Target, a protein-tyrosine-phosphatase from Actinomycetota: MVGRGVAAPRLLFICTGNATRSVIAEAIVRRERPEWPVYSAGTRAIPGLPSSRRTLAALASVDVSALGHRSRTLNAEHLSDADLVIAFERDHVSYIRARFPEASAYTTTLPRLLRDDSWPLPNLAFDQIHDLPEVDDPAGGDVGDFIECARGIAYDLATLLPRLDGWAPRAE

Starting nanobody, numbered sequentially along the chain: DVQLVESGGGLVQPGGSLRLSCAASESIVSKYAMAWYRQGPGEQRELVAVISRFLIIAYADSVKGRFTISRDNAKNMVYLLMSNLRPEDTAVYYCNRNRLGPWGQGTQVTVSS

Predicted starting complex, target first:
């Protein structure tokens, strides 16, 4: 559908393991905008792992599922297929800027995108990494920590997705 | 298979201008972020400028304020307007989709008096 009116943005969510935060965000976007291409990957993922029981519980707590999810390691093709790359930690953004500089201008953290007056999006590479807000990794915590992480991501996406509804590729 | 054809290079004096063009054989310009790269003698290919599908643009520090990247999705073209050229801008210039190849032959830019 690209080039025939407003095309859906292609979103790539990135965390470290592609096991929790990026999986939750991907699943919520799939529910809320089923026509949008949305994907996830990890900067240091072990490929092929299914979601843990705690991640599945967290997904259920926000009324989504990702039963077919298998973790995957971030590569250049994933970044080329994305219009916006949404990470969760400063280290994720640093990793991308260092290894995939082409993506720097459209890579940031989820909470950064909630700042109100940056639309249409600026060159995100101008943000200093130490100023980026984060979403903490719930790994090492209990199921309640995973559920709270999922609820926080759902809350953030409820704010972000309406902003993206009007965000379209520029015609020429 | 995608083919990328760069053109518009040439010999120019310092301070001069050139406009590079990149023609793609398929409709990839409208689908992806596109970038210009350059490779000087004995050097690695370096990123010069990138333009996203949503017109988010970034430049290498060495060319900011002098180079302008643009795209024409309908013609499947990417451009690089180079102004105030310097001898260190001498290189073969390539366009590509995020280094994912295949690469074209490039277009030579030579800045010399």
């Amino acid at each position: 559908m690209v080039g025939r009116g407003v095309a859906a943005p292609r979103l790539l969510f990135i965390c470290t393991g592609n096991a929790t935060r990026s999986v939750i965000a991907e699943a919520i976007v799939r529910r809320e905008r089923p026509e949008w291409p949305v994907y996830s990957a990890g900067t240091r993922a072990i490929p092929g792992l299914p979601s843990s029981r705690r991640t599945l519980a967290a997904l259920a707590s926000v009324d989504v599922s990702a039963l077919g999810h298998r973790s995957r390691t971030l590569n250049a093709e994933h970044l080329s297929d994305a219009d916006l790359v949404i990470a969760f930690e400063r280290d994720h953004v640093s990793y991308i800027r260092a290894r995939f500089p082409e993506a720097s201008a459209y890579t940031t953290t989820l909470p950064r995108l909630l700042r109100d007056d940056s639309w249409p999006l600026p060159n995100l590479a101008f943000d200093q990494i130490h100023d980026l807000p984060e979403v903490d990794d719930p790994a090492g915590g209990d199921v309640g920590d995973f559920i709270e992480c999922a609820r926080g991501i759902a809350y953030d996406l409820a704010t972000l997705l309406p902003r993206l509804d009007g965000w379209a590729p520029r015609a020429e | 298979d995608v083919q990328l054809v760069e053109s518009g290079g040439g010999l120019v004096q310092p301070g001069g201008s050139l406009r590079l063009s990149c023609a793609a054989s398929e409709s990839i310009v409208s689908k992806y972020a596109m970038a210009w790269y350059r490779q000087g003698p004995g050097e690695q290919r370096e990123l010069v400028a990138v333009i996203s599908r949503f017109l988010i643009i970034a430049y290498a520090d060495s060319v900011k304020g002098r180079f302008t990247i643009s795209r024409d999705n309908a013609k499947n073209m990417v451009y690089l307007l180079m102004s105030n050229l310097r001898p260190e801008d001498t290189a073969v210039y390539y366009c590509n989709r995020n280094r994912l190849g295949p690469w074209g032959q490039g277009t030579q830019v030579t800045v010399s008096s």

All structures and binding outcomes here are computed predictions, not laboratory measurements.

## Variant 1

Problem: What does Ser52Lys+Arg99Gly do to the starting nanobody, our first incumbent?

Solution: Predicted affinity falls sharply, and the model finds no reliable complex. In the incumbent, Ser52 in CDR2 sits against target Tyr106, while Arg99 in CDR3 forms a salt bridge with Glu102 on a target helix. Lysine may be too long for the first spot, and glycine cannot supply the bridge.

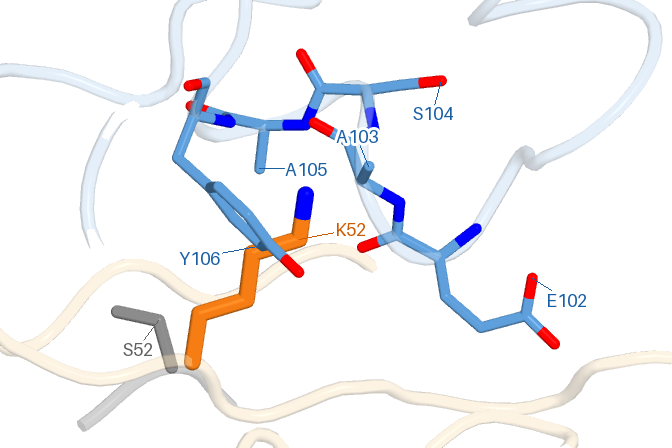
Ser52Lys on the incumbent's pose near target Glu102 and Tyr106, with the old side chain gray, the new orange and target residues blue. Each close-up shows one of several predicted models, with close polar atoms joined by dashes; some don't hold up in repeat predictions, and the text doesn't count them.

## Variant 2

Problem: How does Lys31Arg+Ala33Ser, in CDR1, compare?

Solution: Predicted affinity is about the same, so the incumbent stays. Position 31 hydrogen-bonds to target Arg10 through its backbone, which arginine preserves. Ala33 rested on target Tyr106, whereas serine only grazes it and target Ser80. Binder Leu55 also loses contact with target Arg170, at no evident net cost.

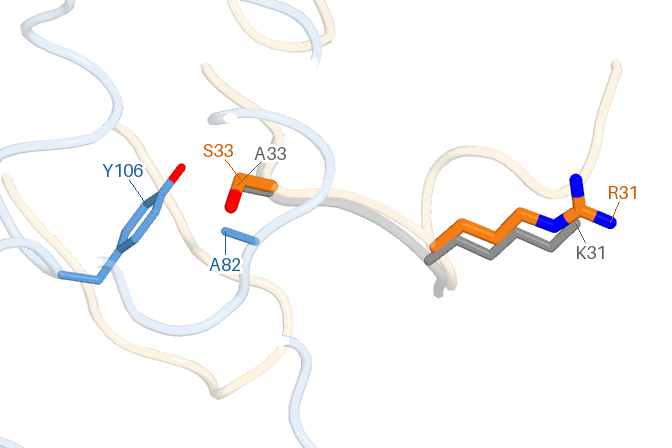
Lys31Arg+Ala33Ser beside target Ala82 and Tyr106.

## Variant 3

Problem: What if Lys31Arg comes with a CDR2 substitution, as Lys31Arg+Phe54Met?

Solution: This is a better predicted binder and becomes the incumbent. Arg31 keeps the backbone bond, despite lying near the like charge of target Arg10. Phe54 lay against target Pro9, Asp83, Trp167, Ala168 and Pro169. Methionine keeps Asp83 and Trp167 and trades the rest for Leu84 and Trp119, so its flexible chain may fit this largely hydrophobic patch better. Binder Ile56 and Asn98 also gain contact with target Tyr106, and binder Lys64 with target Phe126. Neither substitution is tested alone, so the credit belongs to the pair.

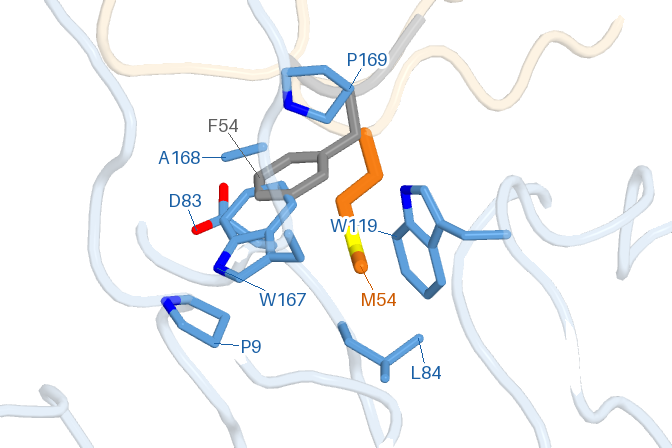
Phe54Met among target Asp83, Leu84, Trp119 and Trp167.

## Variant 4

Problem: Where does Arg53His+Asn98Gly leave the design?

Solution: By the model it is far less likely to bind, with no dependable pose. Arg53 in CDR2 formed a salt bridge with target Asp83, which shorter, mostly neutral histidine is unlikely to keep. Asn98 in CDR3 touched target Ser80 and Glu102 and hydrogen-bonded to target Tyr106. Glycine removes that side chain and may loosen the loop.

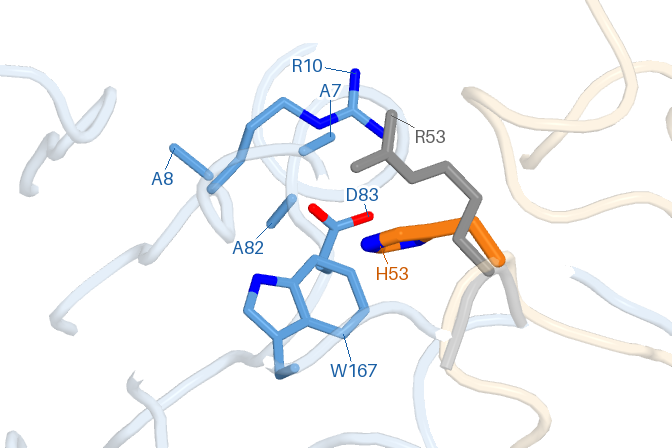
Arg53His on the incumbent's pose near target Arg10 and Asp83.

## Variant 5

Problem: What follows from Ile56Gly+Arg97Gln?

Solution: Predicted affinity is much lower, and no convincing complex emerges. Ile56 in CDR2 covered target Ala105, Tyr106, Leu121 and Asn123, a loop surface that glycine would leave bare. Arg97 in CDR3 made a salt bridge to target Glu77 and a hydrogen bond to target Ser80. Glutamine can donate hydrogen bonds but lacks the charge. Either loss could explain the fall.

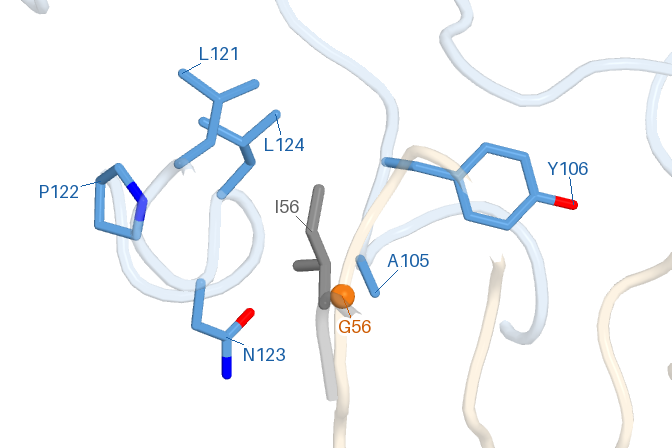
Ile56Gly on the incumbent's pose near target Ala105, Tyr106 and Leu121.

## Variant 6

Problem: How does the nanobody fare with Tyr32Glu+Arg99Asn?

Solution: It is a much poorer predicted binder, which the model cannot place with confidence. Tyr32 in CDR1 lay against target Ser80 and Asp81, so glutamate would bring negative charge beside an acid. Neutral Asn99, meanwhile, cannot form the salt bridge to target Glu102. Both substitutions plausibly weaken the electrostatic match.

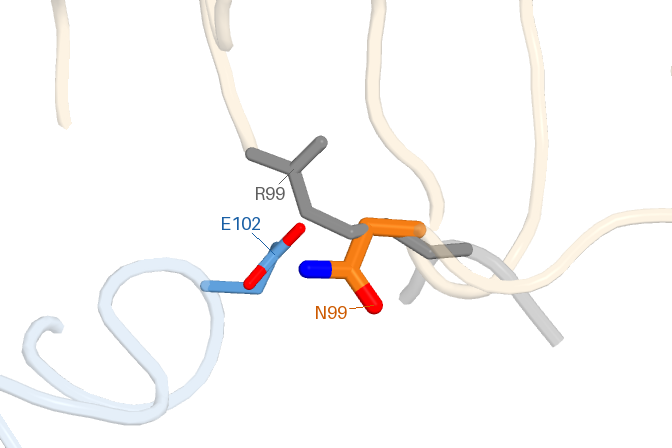
Arg99Asn on the incumbent's pose beside target Glu102.

## Variant 7

Problem: What is the effect of Leu55Ala+Leu100Lys?

Solution: Predicted affinity falls steeply, leaving no trustworthy pose. Leu55 in CDR2 has no persistent target contact in the incumbent, while Leu100 in CDR3 rests on target Ala76 and Glu77. Lysine might seem a good partner for that glutamate, but the spot may need leucine's nonpolar bulk. An indirect effect of Ala55 remains possible.

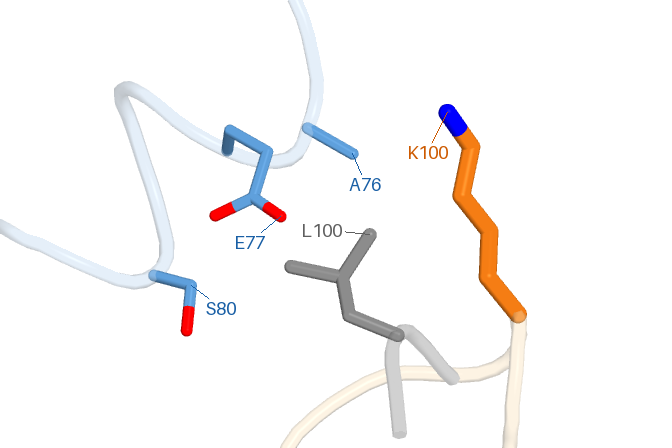
Leu100Lys on the incumbent's pose near target Ala76 and Glu77.

## Variant 8

Problem: What happens with Glu26Pro+Arg99Asn?

Solution: The model rates it far less likely to bind and settles on no clear pose. Glu26 in CDR1 makes no lasting contact with the target, although proline could reshape its loop. Arg99 has now been replaced alongside three different substitutions, always with a large fall, which points toward its bridge to target Glu102.

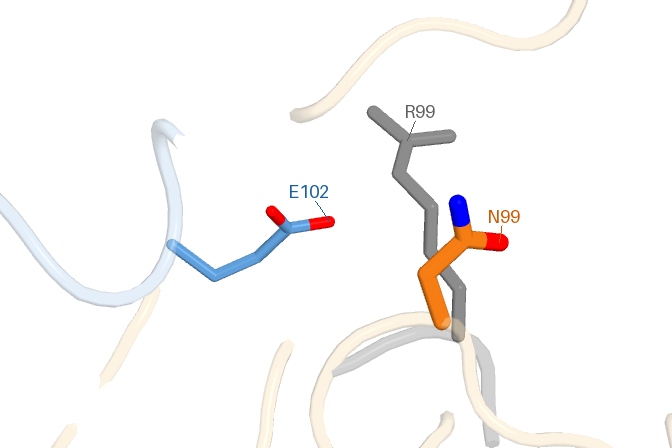
Arg99Asn beside target Glu102.

## Variant 9

Problem: How does Arg31His+Leu55Lys measure up?

Solution: Predicted affinity is lower, though a complex still forms in the model. His31 keeps the backbone bond to target Arg10 without the like-charge pairing, and Lys55 adds a hydrogen bond to the backbone of target Glu172. However, binder Met54 trades target Trp119 for Ala168 and Pro169, and binder Ile56 loses target Tyr106 and Leu121. The disturbed CDR2 packing may outweigh the polar gains and binder Arg53's new contact with target Pro169.

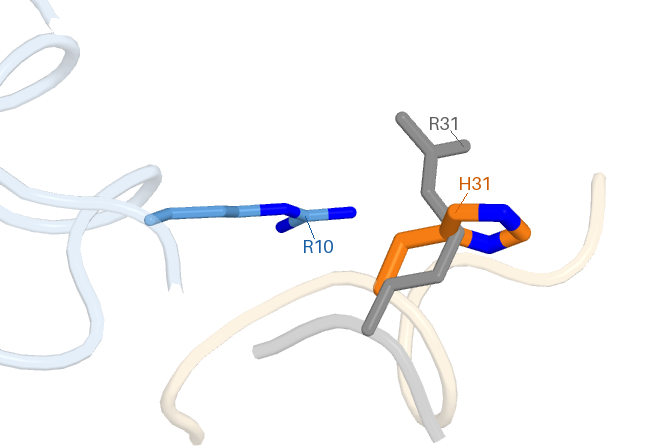
Arg31His beside target Arg10.

## Variant 10

Problem: What does the model make of Arg53Glu+Arg97Thr?

Solution: This is a far poorer predicted binder, without a reliable pose. Glu53 might pair with the nearby target Arg10, but it would also face target Asp83, formerly its salt-bridge partner. Short, neutral Thr97 cannot bridge to target Glu77. Giving up both charge pairs probably costs more than relieving the repulsion from Arg10 returns.

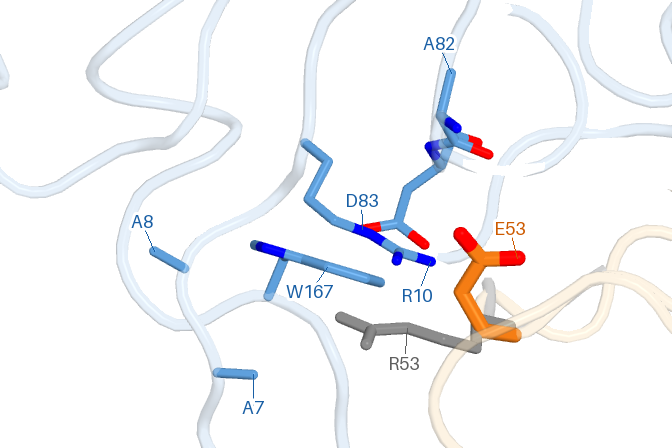
Arg53Glu on the incumbent's pose near target Arg10 and Asp83.

## Variant 11

Problem: Does Ala58Ser+Leu100Ile change the prediction?

Solution: Predicted affinity is essentially unchanged, and the incumbent remains. Ile100 covers target Ala76 and Glu77 as leucine did, consistent with their similar size and hydrophobicity. In CDR2, Ala58 sat against target Ala105, while serine merely brushes it and target Asn123. Other shifts may cancel out: binder Arg53 gains a hydrogen bond to the backbone of target Ala8, while binder Ile56 loses target Tyr106.

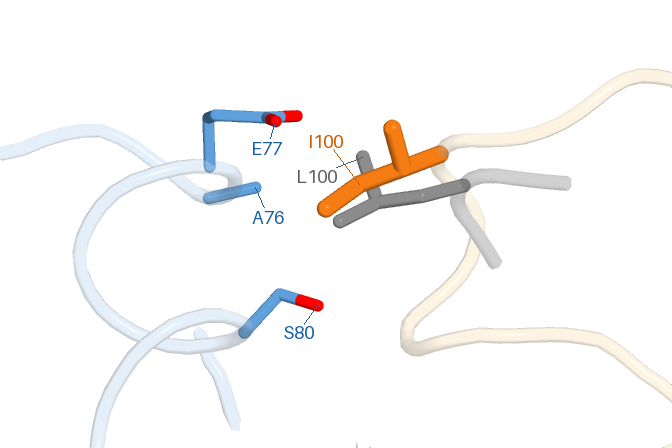
Leu100Ile beside target Ala76, Glu77 and Ser80.

## Variant 12

Problem: What comes of Ile56Leu+Ala58Leu, both in CDR2?

Solution: Predicted affinity rises, making this the new incumbent. Leu56 keeps target Ala105 and Tyr106 while releasing Leu121 and Asn123. Position 58 moves from target Ala105 to Ala125, on a helix that the longer nonpolar side chain can reach. Binder Asn98 switches its hydrogen bond from target Tyr106 to the backbone of target Ala76, and binder Met54 trades target Trp119 for Pro169. The leucines may seat the nanobody better, though their separate contributions are unknown.

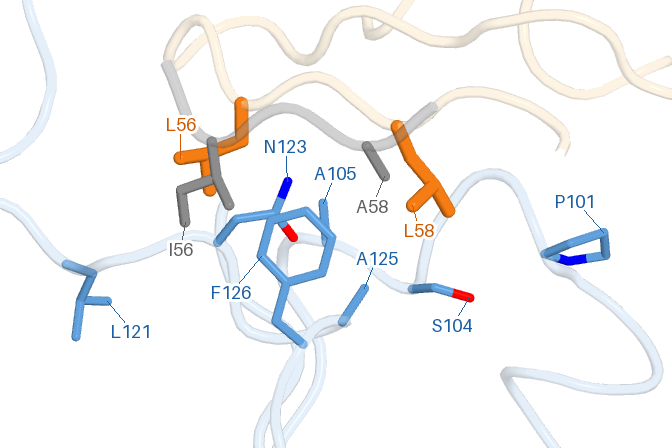
Ile56Leu+Ala58Leu near target Ala105, Asn123 and Ala125.

## Variant 13

Problem: How does the new incumbent respond to Arg97Thr+Arg99Ser?

Solution: It becomes much less likely to bind, by the model, and has no credible pose. These CDR3 arginines paired with target Glu77 and Glu102, respectively. Small hydroxyl side chains offer neither the reach nor the charge, so both acids presumably lose their salt bridges.

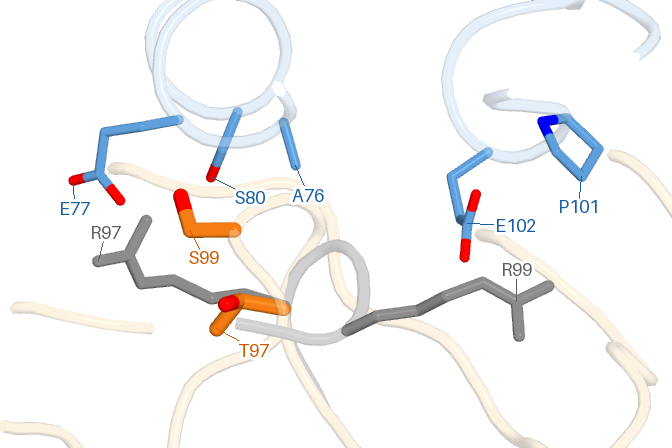
Arg97Thr+Arg99Ser on the incumbent's pose near target Glu77 and Glu102.

## Variant 14

Problem: What about Arg97Leu+Asn98Pro, also in CDR3?

Solution: Predicted affinity is far lower, and the docking is uncertain. Leucine can reproduce neither Arg97's salt bridge to target Glu77 nor its hydrogen bond to target Ser80. Proline has no donor to replace Asn98's bond to the backbone of target Ala76, and it may also distort the loop.

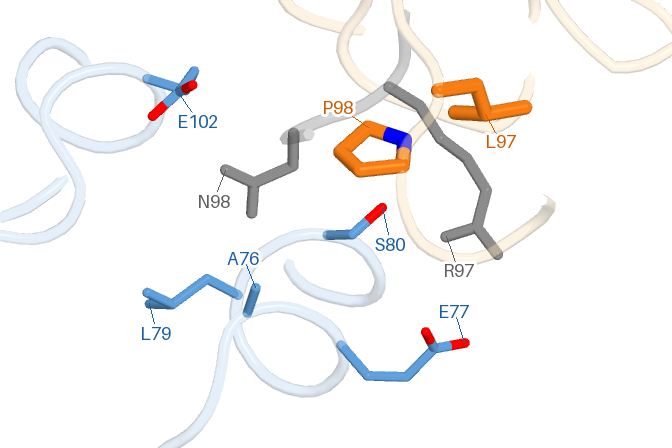
Arg97Leu+Asn98Pro on the incumbent's pose near target Ala76, Glu77 and Ser80.

## Variant 15

Problem: Which way does Leu56Asn+Arg99Gly move the prediction?

Solution: Predicted affinity falls a long way, although the model still places the nanobody. Asn56 hydrogen-bonds to the backbone of target Ala105 and touches target Asn123, but gives up leucine's packing against target Tyr106. Gly99 hardly reaches target Glu102, and the salt bridge is gone. Binder Met54, Leu58 and Asn98 lose contacts too, suggesting that the new bond cannot offset a wider loosening.

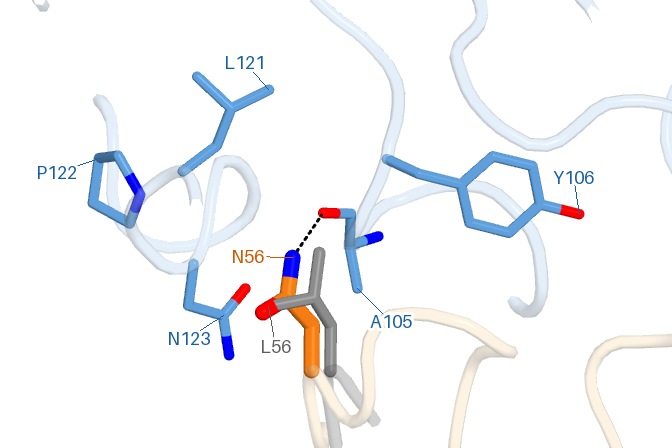
Leu56Asn near target Ala105, Tyr106 and Asn123.

## Variant 16

Problem: How does Leu58Asp+Leu100Val perform?

Solution: It is a much poorer predicted binder, with no well-defined complex. Aspartate puts a charge where Leu58 met nonpolar target Ala125, and valine shortens the side chain covering target Ala76 and Glu77. Since alanine and serine were tolerated at 58, charge is a likelier problem there than size, though Val100 may contribute.

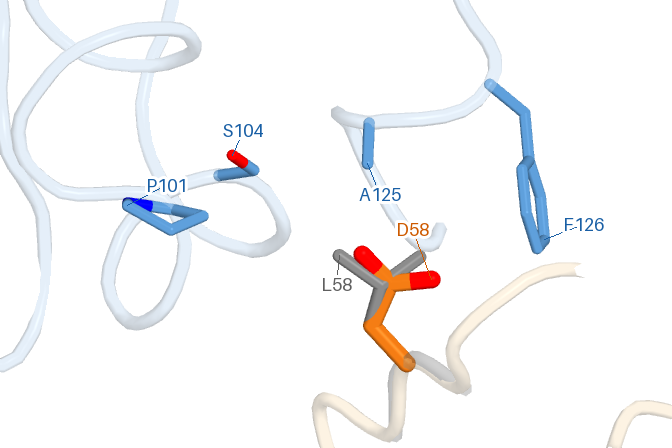
Leu58Asp on the incumbent's pose near target Ala125 and Phe126.

## Variant 17

Problem: What results from Arg97Leu+Leu100Gln?

Solution: Predicted affinity falls heavily, and no reliable pose is found. Position 97 turns nonpolar where it made polar bonds to target Glu77 and Ser80. Position 100 turns polar where leucine lay against target Ala76 and Glu77. Each probably mismatches its part of the same helix.

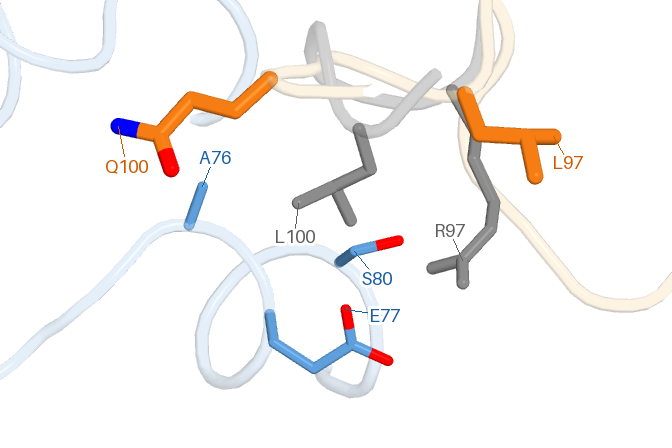
Arg97Leu+Leu100Gln on the incumbent's pose near target Ala76, Glu77 and Ser80.

## The final design

The best design overall is variant 12, carrying Lys31Arg+Phe54Met+Ile56Leu+Ala58Leu. It is a far better predicted binder than the start, with a moderately confident modelled interface.

Final sequence: DVQLVESGGGLVQPGGSLRLSCAASESIVSRYAMAWYRQGPGEQRELVAVISRMLLILYADSVKGRFTISRDNAKNMVYLLMSNLRPEDTAVYYCNRNRLGPWGQGTQVTVSS

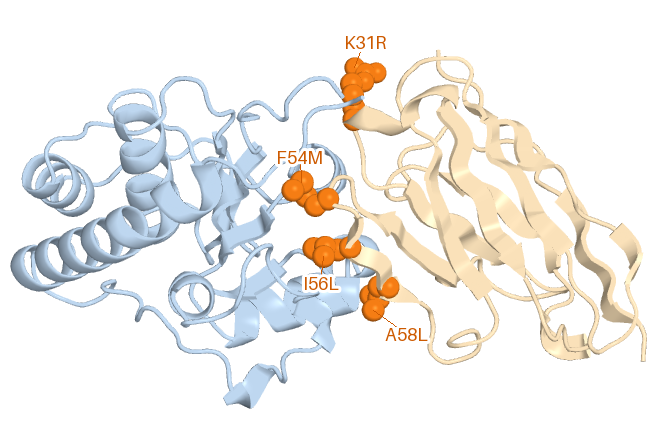
The final complex, with the target pale blue, the binder pale orange and side chains that differ from the start as orange spheres.

## What this target wants

The predictions favor long, positive side chains facing the target's acids: binder Arg97 with Glu77, Arg99 with Glu102, and Arg53 with Asp83. Every variant replacing one of these arginines is a far poorer predicted binder, although each carries two substitutions.

Around these pairs, the predictions favor sizeable nonpolar side chains. Binder Met54 lies against target Trp167, Ala168 and Pro169, Leu56 against target Ala105 and Tyr106, and Leu58 against target Ala125. Leucine or isoleucine at 100 suits target Ala76 and Glu77.

The modelled interface also retains binder Tyr32 against target Ser80, a small Ser52 against target Tyr106, and Asn98 bonding to the target backbone. Framework Tyr37 and Leu47 flank target Glu102, and the backbones of binder positions 31 and 57 bond to target Arg10 and Asn123.

With the same caution about paired substitutions, the predictions argue against acids at binder positions 32, 53 and 58, lysine at 52 or 55, and glycine or proline at 98. They also disfavor glycine or asparagine at 56, and polar or shorter side chains at 100.